Student: The target is a Bacillota protein with a serine aminopeptidase S33 domain: MRLMMLYGVNCTKDVWNHIVPYFKNFEIDYVEYPHEITSTAKKVDDITEWVYKNYNQHHYDAIIGHSLGGIIAMQLITKYKMKVDKLIYLDTNLKPANKFYRNLMTQKNMEKYGVSILQILNKERRFYTDELLESIQVDFDYTNLVNEIPQNIYAIYGDRGMPEYPNKIQDLNLSPQTLSNLNLVFIHNSCHMIMVENPKQLSEVIKKILEAK

The starting binder is an antibody Fv, numbered sequentially along each chain: VH: EVQLQESGPSLVKPSQTLSLTCSVTGDSVSRNDWSWIRKFPGNKLEYMGYIERIGDTYYHPSLKSRISITRDTSKNQYYLQLNSVTTEDTATYYCASDDLRVWGAGTTVTVSS VL: DIVLTQSPATLSVTPGDSVSLSCRASQSIVLFLHWYQQKSHESPRLLIKYTLLLMSGIPSRFSGSGSGTDFTLSINSVETEDFGMYFCQQSSEWPETFGGGTKLEIK

Structure prediction before any mutation:
Amino acid sequence: MRLMMLYGVNCTKDVWNHIVPYFKNFEIDYVEYPHEITSTAKKVDDITEWVYKNYNQHHYDAIIGHSLGGIIAMQLITKYKMKVDKLIYLDTNLKPANKFYRNLMTQKNMEKYGVSILQILNKERRFYTDELLESIQVDFDYTNLVNEIPQNIYAIYGDRGMPEYPNKIQDLNLSPQTLSNLNLVFIHNSCHMIMVENPKQLSEVIKKILEAK
Amino acid sequence: EVQLQESGPSLVKPSQTLSLTCSVTGDSVSRNDWSWIRKFPGNKLEYMGYIERIGDTYYHPSLKSRISITRDTSKNQYYLQLNSVTTEDTATYYCASDDLRVWGAGTTVTVSS
Amino acid sequence: DIVLTQSPATLSVTPGDSVSLSCRASQSIVLFLHWYQQKSHESPRLLIKYTLLLMSGIPSRFSGSGSGTDFTLSINSVETEDFGMYFCQQSSEWPETFGGGTKLEIK
């Protein structure tokens, strides 16, 4: 099985370090965006173009995109017609997030991982343009990409430590049509940084998705 | 781009109701959560409350008996009502996104007879 | 309610100086502390989220540090546009609360 892993804005491939042990028997491209690409990119498409040009030689059983990486994954399929069997995205906001979906990590996980993660985010932030950052943080709508994707889309979110929160679907702010195209999964005790906060459950869920027809 | 603008009276008499409007442009008021913040003389800030996208409201405990935050999706506005005001409610009132990233310009309200 | 205490109340400096502004919480707020700048006749502007994360469009001379109860906003080589009020704010528990502010003024 061959997988592609796409991290989000202000990250590095090191965000995947906690899940690596669960995927030792898989061929995985942990894509790393060069700073010369991110420092000049003004829109997500500019990064997606680079990923396509450098990774179009393989068939992927799945692409797994975190945050910004989920938008990149969808553009690889819709714009570049990459052949991918399954699309999985992790805490990708297709529109500006509401309060429930804005938390970086749970309070417990912020105590444990917060300093190291925030240091990565701060270091990498200087290699992104303000224009690109605004296109994914302030005023944006990527829901049309979902409608253009014929594959099954698995949208994985953290439950924010609130598994009984009654409005978690409503708070995604997605139309019924868009929701009907998504297979929603929630990972316990995690927010935005799911692969850091609950790598075991995330890995189990991804493996189940990969085994499904 | 999202912009917020407060409007309402600059002078309100004690025991009356303070009513303020926030006009939202560049986003739908129904798509986000929206806040009211006030700044007292002496630079003390207070997070008064917010209204969620779904319509639920959350209020500062000290204000919950006399505050109301509502919205009108057809006008793309949300509102603050503060009942039974006293001179201690004299402040500059801001509307803001709930993450406090986007703020209105603020409107100063004096409570005086 | 979590009380945030900022010090000093006023800090007078010359452009080019480096400064540190303190915010102290009455209980641990982990990293859930945010910094705002407010210039005269303007609304507050978010500078730093989660103690450390510099917001888009904010100059790199601003940085944050700390955790738990003790937090610092640092400005390396103050510029004339930096003068104004600075507030810390916590989002660890409702109601979210603000510090009393530090005024950064020209000496």

Where do they meet?

Tutor: The heavy chain faces target K99, R102 and the stretch from N167 to N173. The light chain covers a greasy patch around target M110 and L118, reaching to N122 and D130. Every structure here is computed, and every change in binding is a prediction rather than a measurement.

Student: The first candidate has heavy-chain D33N with light-chain L52F and S56D. D33 grazes target N98 and K99, L52 contacts target L118 and N122, and S56 hydrogen-bonds to target D130. How do you rate it?

Tutor: Very harmful, by prediction, with no reliable pose. An aspartate beside target D130 may be repelled, though any of the edits could be responsible.

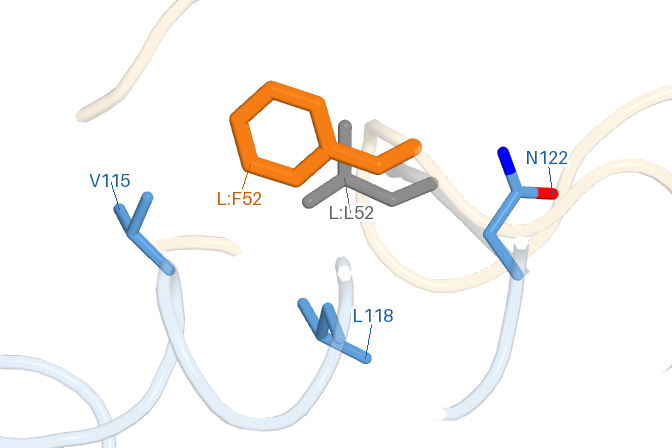
Light-chain L52F near target V115, L118 and N122, with the old side chain gray, the new one orange and the target blue. These views use one predicted model apiece and draw its polar contacts as dashes; only those that persist from model to model count as bonds in the text.

Student: Heavy-chain E52 brushes target Y165, and light-chain S91 has no steady contact. With E52K and S91D, does the binder hold on differently?

Tutor: Yes, it is predicted to hold better, and this becomes the current lead. K52 hydrogen-bonds to target Y165 and forms a salt bridge with target D171, which heavy-chain R53 gives up. Light-chain D91 makes no steady contact, but neighboring S92 gains a bond to target Q107. Replacing an acid near an acid plausibly helps, though the edits aren't separated.

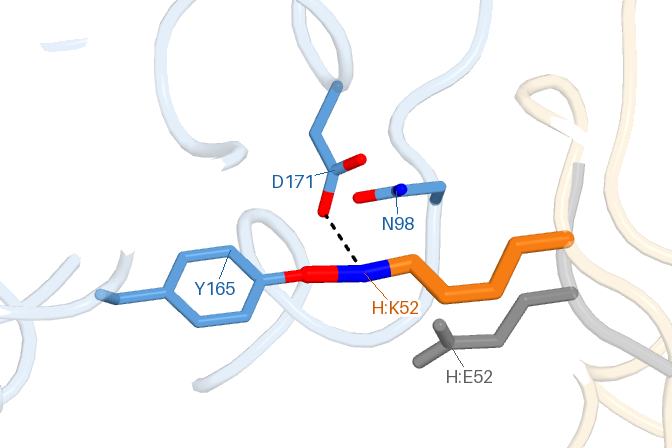
Heavy-chain E52K with target N98, Y165 and D171.

Student: Heavy-chain G26 and R101 lightly touch target D139 and Q137, respectively. Could G26Y with R101N cost some grip?

Tutor: Yes, the predicted grip loosens. Neither new residue finds a steady partner, and losing such faint contacts explains little.

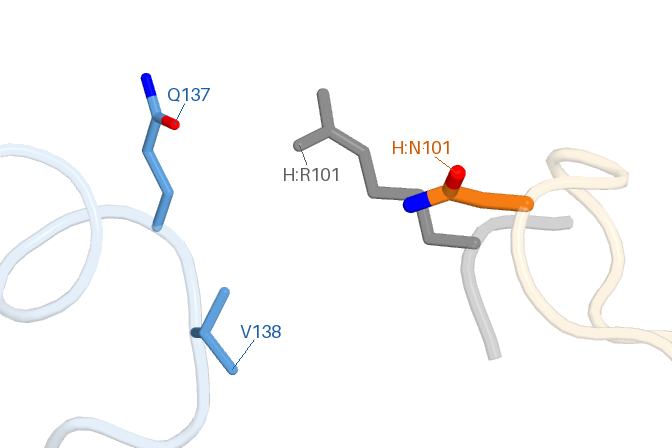
Heavy-chain R101N with target Q137 and V138.

Student: Take heavy-chain I54N and R101D with light-chain L31F. I54 rests on target N167 and Q170, R101 grazes target Q137, and L31 lies against target M110, G114 and V115. Would this outcompete the current lead?

Tutor: No, it is expected to lose badly, with no dependable pose. A phenyl ring may be too bulky against the helix at target G114.

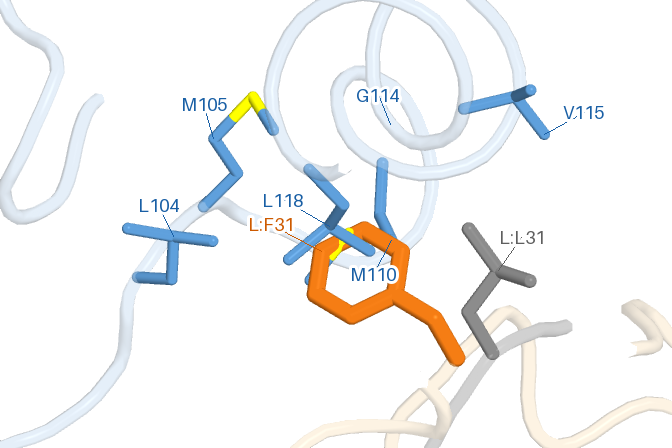
Light-chain L31F, overlaid on the earlier pose, with target M110, G114, V115 and L118.

Student: How about heavy-chain S30T and K52G with light-chain L53I? S30 has no steady partner, K52 bonds to target Y165 and D171, and L53 touches target L121 and N122.

Tutor: Most likely very harmful to predicted binding. I53 adds contact with target L118, but T30 and G52 have no steady contacts, and heavy-chain D98 and D99 lose interactions with target R102. The damage may come from that wider loosening.

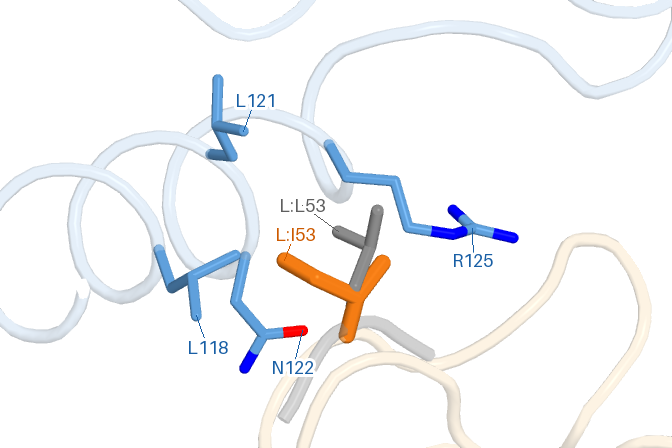
Light-chain L53I with target L118, L121, N122 and R125.

Student: Heavy-chain R31 sits near target K95, a like charge. Suppose R31P joins G26Y and R101N, at those faint contacts with target D139 and Q137. Does the hold change?

Tutor: Yes, the modelled hold improves, making this the current lead. P31 and N101 have no steady contacts and Y26 only grazes target D139, but heavy-chain E1 and D27 gain backbone hydrogen bonds to D139. Since the other two edits lose on their own, R31P makes the difference, perhaps by removing repulsion and reshaping the loop.

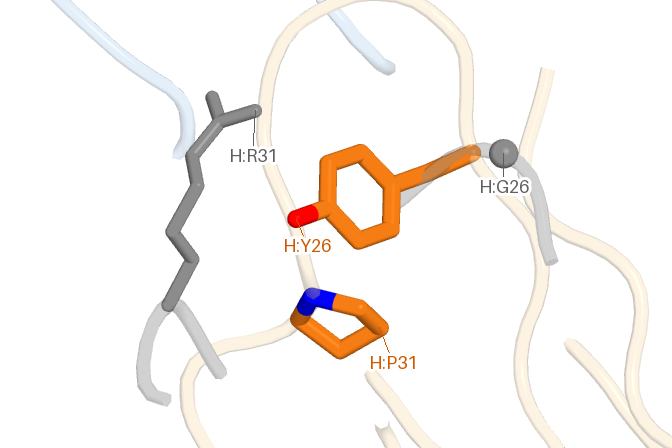
Heavy-chain R31P and G26Y, with the old binder overlaid on the new pose and no target residue close enough to draw.

Student: Heavy-chain D33 now bonds to the backbone of target K99 and pairs with target R102. Light-chain F32 touches target Q107 and M110, and L52 touches target L118 and N122. Could D33E, F32I and L52K weaken the grip?

Tutor: Yes, severely in the prediction, leaving no trustworthy pose. Glutamate keeps the charge but may overreach, while lysine puts a charge against greasy target L118.

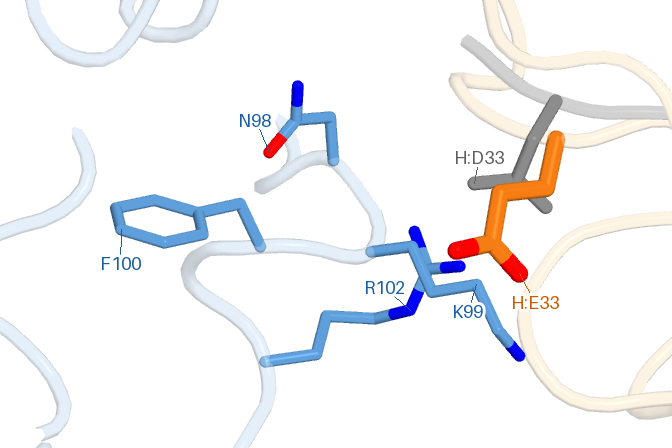
Heavy-chain D33E, overlaid on the earlier pose, with target N98, K99, F100 and R102.

Student: Heavy-chain D99 forms salt bridges with target K99 and R102, while light-chain V30 and L31 cover the target from M110 to L118. Would D99A, V30S and L31I beat the current lead?

Tutor: No, they are predicted to fall far behind, without a clear pose. Removing an acid and trimming the greasy contact plausibly weakens both halves of the interface.

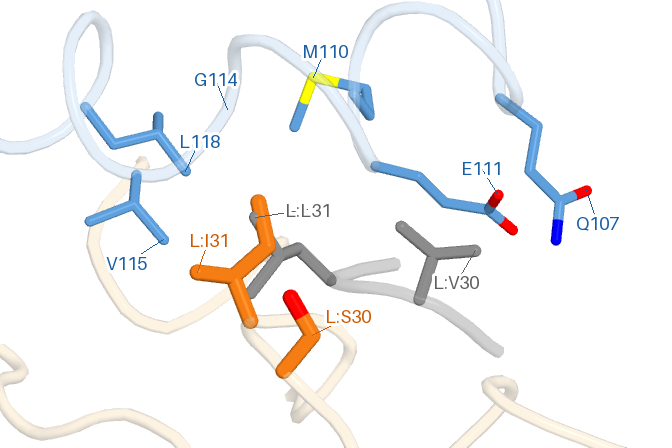
Light-chain L31I and V30S with target M110, E111, G114, V115 and L118.

Student: Rate heavy-chain K52G with Y58D. K52 still bonds to target Y165 and D171, and Y58 has no steady contact.

Tutor: Predicted to be about neutral, so the current lead stays. Neither new residue has a steady partner, while heavy-chain R53 settles against target N173. The lysine's bonds seem dispensable here, so their loss may not explain the earlier K52G result.

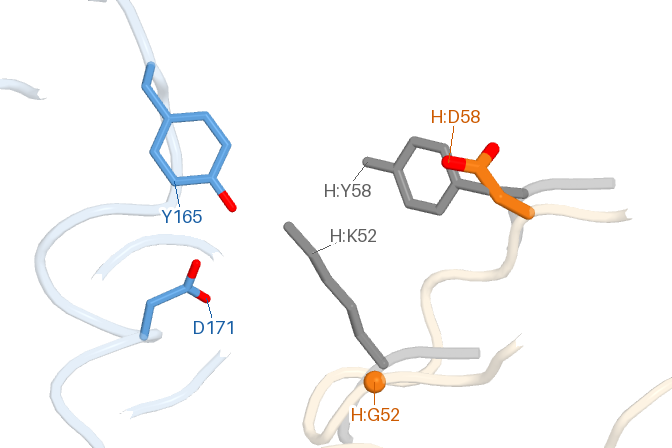
Heavy-chain K52G and Y58D with target Y165 and D171.

Student: Do heavy-chain D33Q and R53Q with light-chain L31I alter the hold? D33 binds target K99 and R102, R53 skims target N173, and L31 spans target M110 to L118.

Tutor: Yes, the computed hold is far weaker, and the pose shifts. Q33 merely leans on target K99, Q53 has no steady contact, and I31 misses target V115 and L118. Heavy-chain E1 and D27 also release target D139. Lost charge pairing and poorer packing may both contribute.

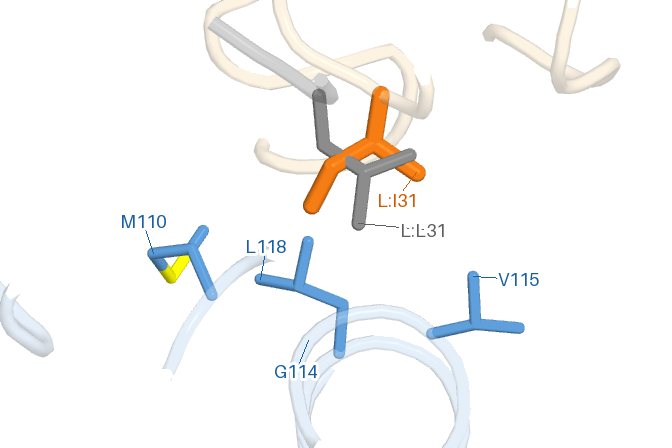
Light-chain L31I with target M110, G114, V115 and L118.

Student: Heavy-chain D27 bonds through its backbone to target D139, despite their like charges. Light-chain L31 sits on the greasy patch, and S92 hydrogen-bonds to target Q107. Could D27L, L31F and S92W cost grip?

Tutor: Yes, a great deal by prediction, and no credible pose emerges. Two larger rings may crowd the target helix, outweighing any relief from charge repulsion.

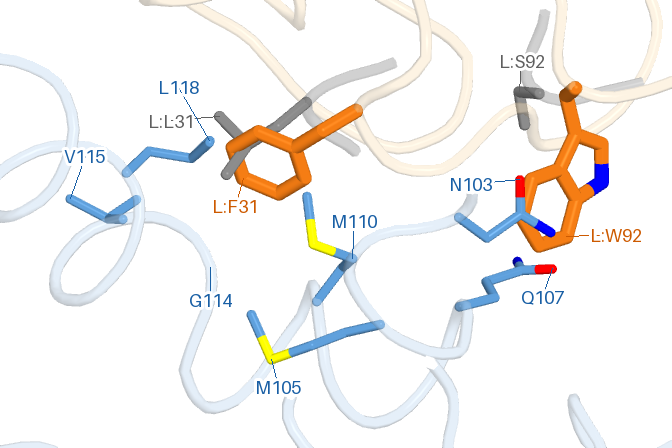
Light-chain L31F and S92W with target Q107, M110, G114 and L118.

Student: Would heavy-chain D33L with light-chain F32W and S56F win out? D33 holds target K99 and R102, F32 meets target Q107 and M110, and S56 contacts target D130 and L133.

Tutor: No, it is expected to lose heavily, with its pose uncertain. Leucine cannot form the salt bridge, nor phenylalanine the side-chain hydrogen bond, which may be why.

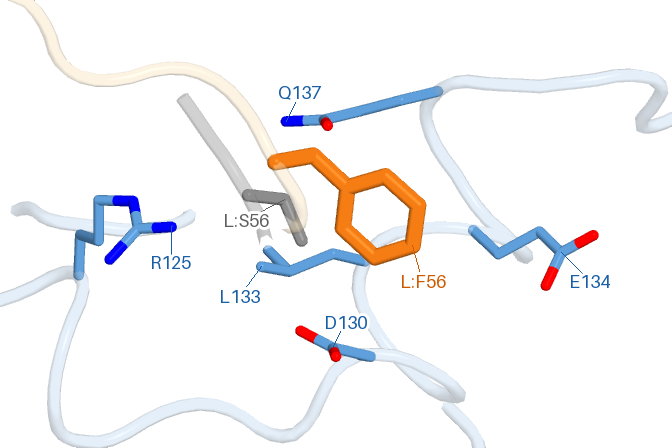
Light-chain S56F with target R125, D130, L133 and E134.

Student: Rate heavy-chain S28A and R53F with light-chain S92G. S28 hydrogen-bonds to target D139, R53 skims target N173, and S92 bonds to target Q107.

Tutor: Strongly harmful, the prediction says. F53 rests on target N173, but A28 loses its contacts, G92 hardly reaches target Q107, and heavy-chain V29 lets go of target P96 and D139. The added packing apparently cannot replace those hydrogen bonds.

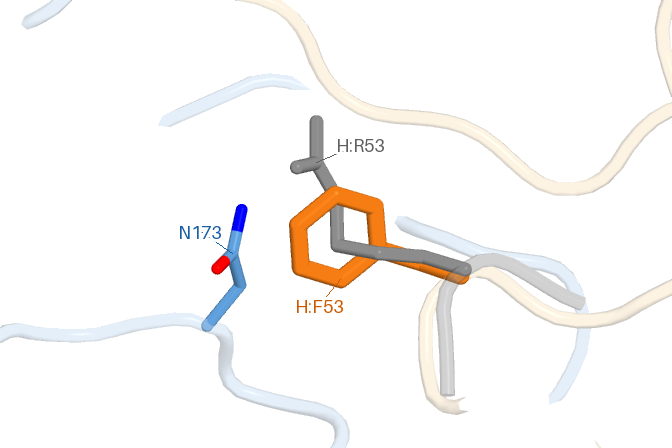
Heavy-chain R53F with target N173.

Student: Heavy-chain P31 has no steady contact, and I54 lies on target N167 and Q170. Do P31R and I54N change the hold?

Tutor: Yes, it is predicted to weaken sharply. R31 grazes target N98 and N173, and N54 only brushes target N167. Heavy-chain R53 regains target D171, but E1 and D27 lose target D139, consistent with proline supporting that loop's position. I54N may share the blame.

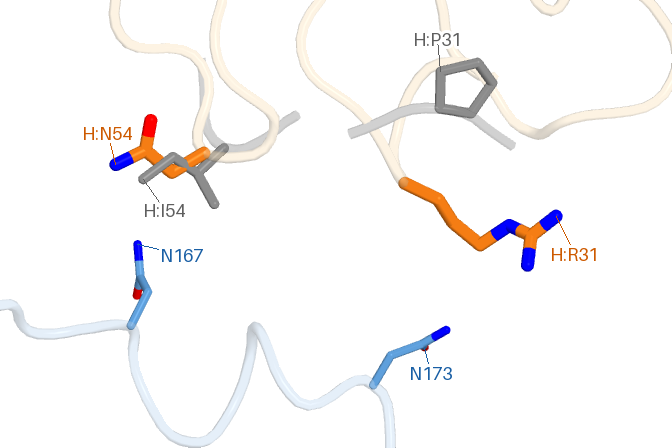
Heavy-chain I54N and P31R, with the old binder overlaid on the new pose, near target N167 and N173.

Student: Light-chain L31 covers the greasy patch, while S56 and S92 bond to target D130 and Q107. Could L31W, S56N and S92R loosen the grip?

Tutor: Yes, the modelled grip drops steeply, with no convincing pose. All three side chains grow, so crowding is a reasonable guess.

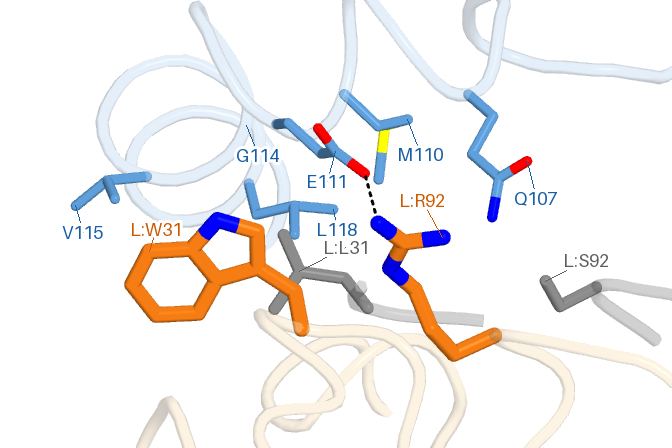
Light-chain L31W and S92R with target Q107, M110, G114 and L118.

Student: Heavy-chain S28 and V29 both bond to target D139, and V29 also touches target P96 and D141. Light-chain L54 bonds through its backbone to target N122. Would S28Y, V29S and L54Y outcompete the current lead?

Tutor: Yes, they are predicted to, and they are kept. All three backbone bonds survive. Y28 lies against target D139 and F140, S29 still touches target P96, and Y54 adds packing on target N122, though light-chain L31 loses target V115. The rings plausibly add surface while sparing the hydrogen bonds.

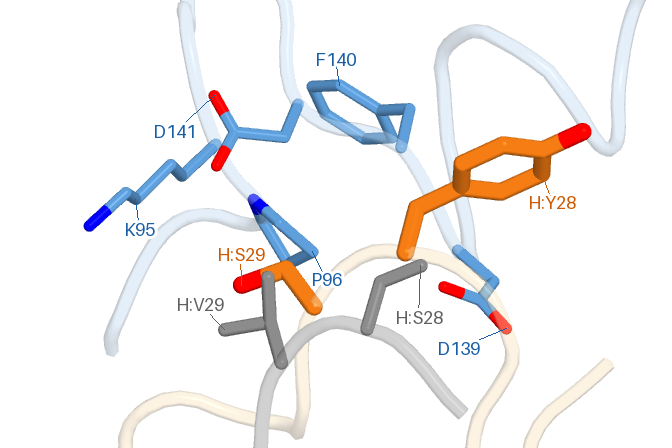
Heavy-chain V29S and S28Y with target P96, D139, F140 and D141.

Student: Which design is best overall?

Tutor: That one, with a confident modelled interface and far better predicted binding than the start. It carries heavy-chain G26Y, S28Y, V29S, R31P, E52K and R101N, plus light-chain L54Y and S91D: VH: EVQLQESGPSLVKPSQTLSLTCSVTYDYSSPNDWSWIRKFPGNKLEYMGYIKRIGDTYYHPSLKSRISITRDTSKNQYYLQLNSVTTEDTATYYCASDDLNVWGAGTTVTVSS VL: DIVLTQSPATLSVTPGDSVSLSCRASQSIVLFLHWYQQKSHESPRLLIKYTLLYMSGIPSRFSGSGSGTDFTLSINSVETEDFGMYFCQQDSEWPETFGGGTKLEIK

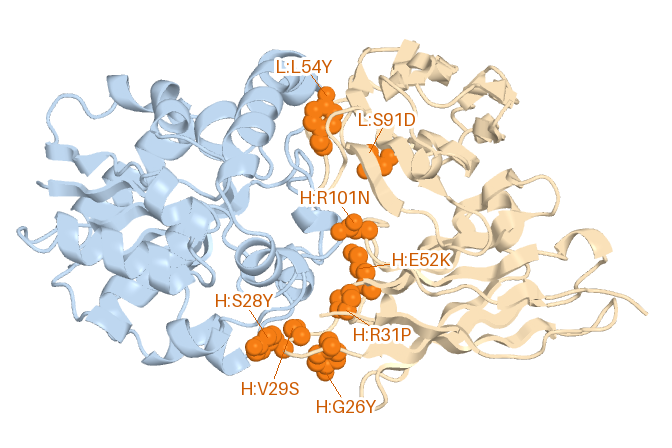
The final complex, with the target pale blue, the binder pale orange and the changed side chains as orange spheres.

Student: So what does this target want from a binder?

Tutor: The predictions favor acids facing target K99 and R102, at heavy-chain 33, 98 and 99 and light-chain 96. They favor hydrophobic side chains at light-chain 30 to 32, 50, 52 and 53 over the patch around target M110 and L118, and small serines at light-chain 56 and 92 for target D130 and Q107.

They also favor a first heavy-chain loop that offers its backbone to target D139, with proline at 31. Tyrosines fit at heavy-chain 28 and light-chain 54, while lysine at heavy-chain 52 suits target D171 but appears optional.

Avoid arginine at heavy-chain 31, and be wary of replacing heavy-chain D33 or I54, or light-chain L31, L52, S56 or S92. Every candidate that changes one of those six fares far worse in prediction, though always alongside other edits, so each position's share remains uncertain.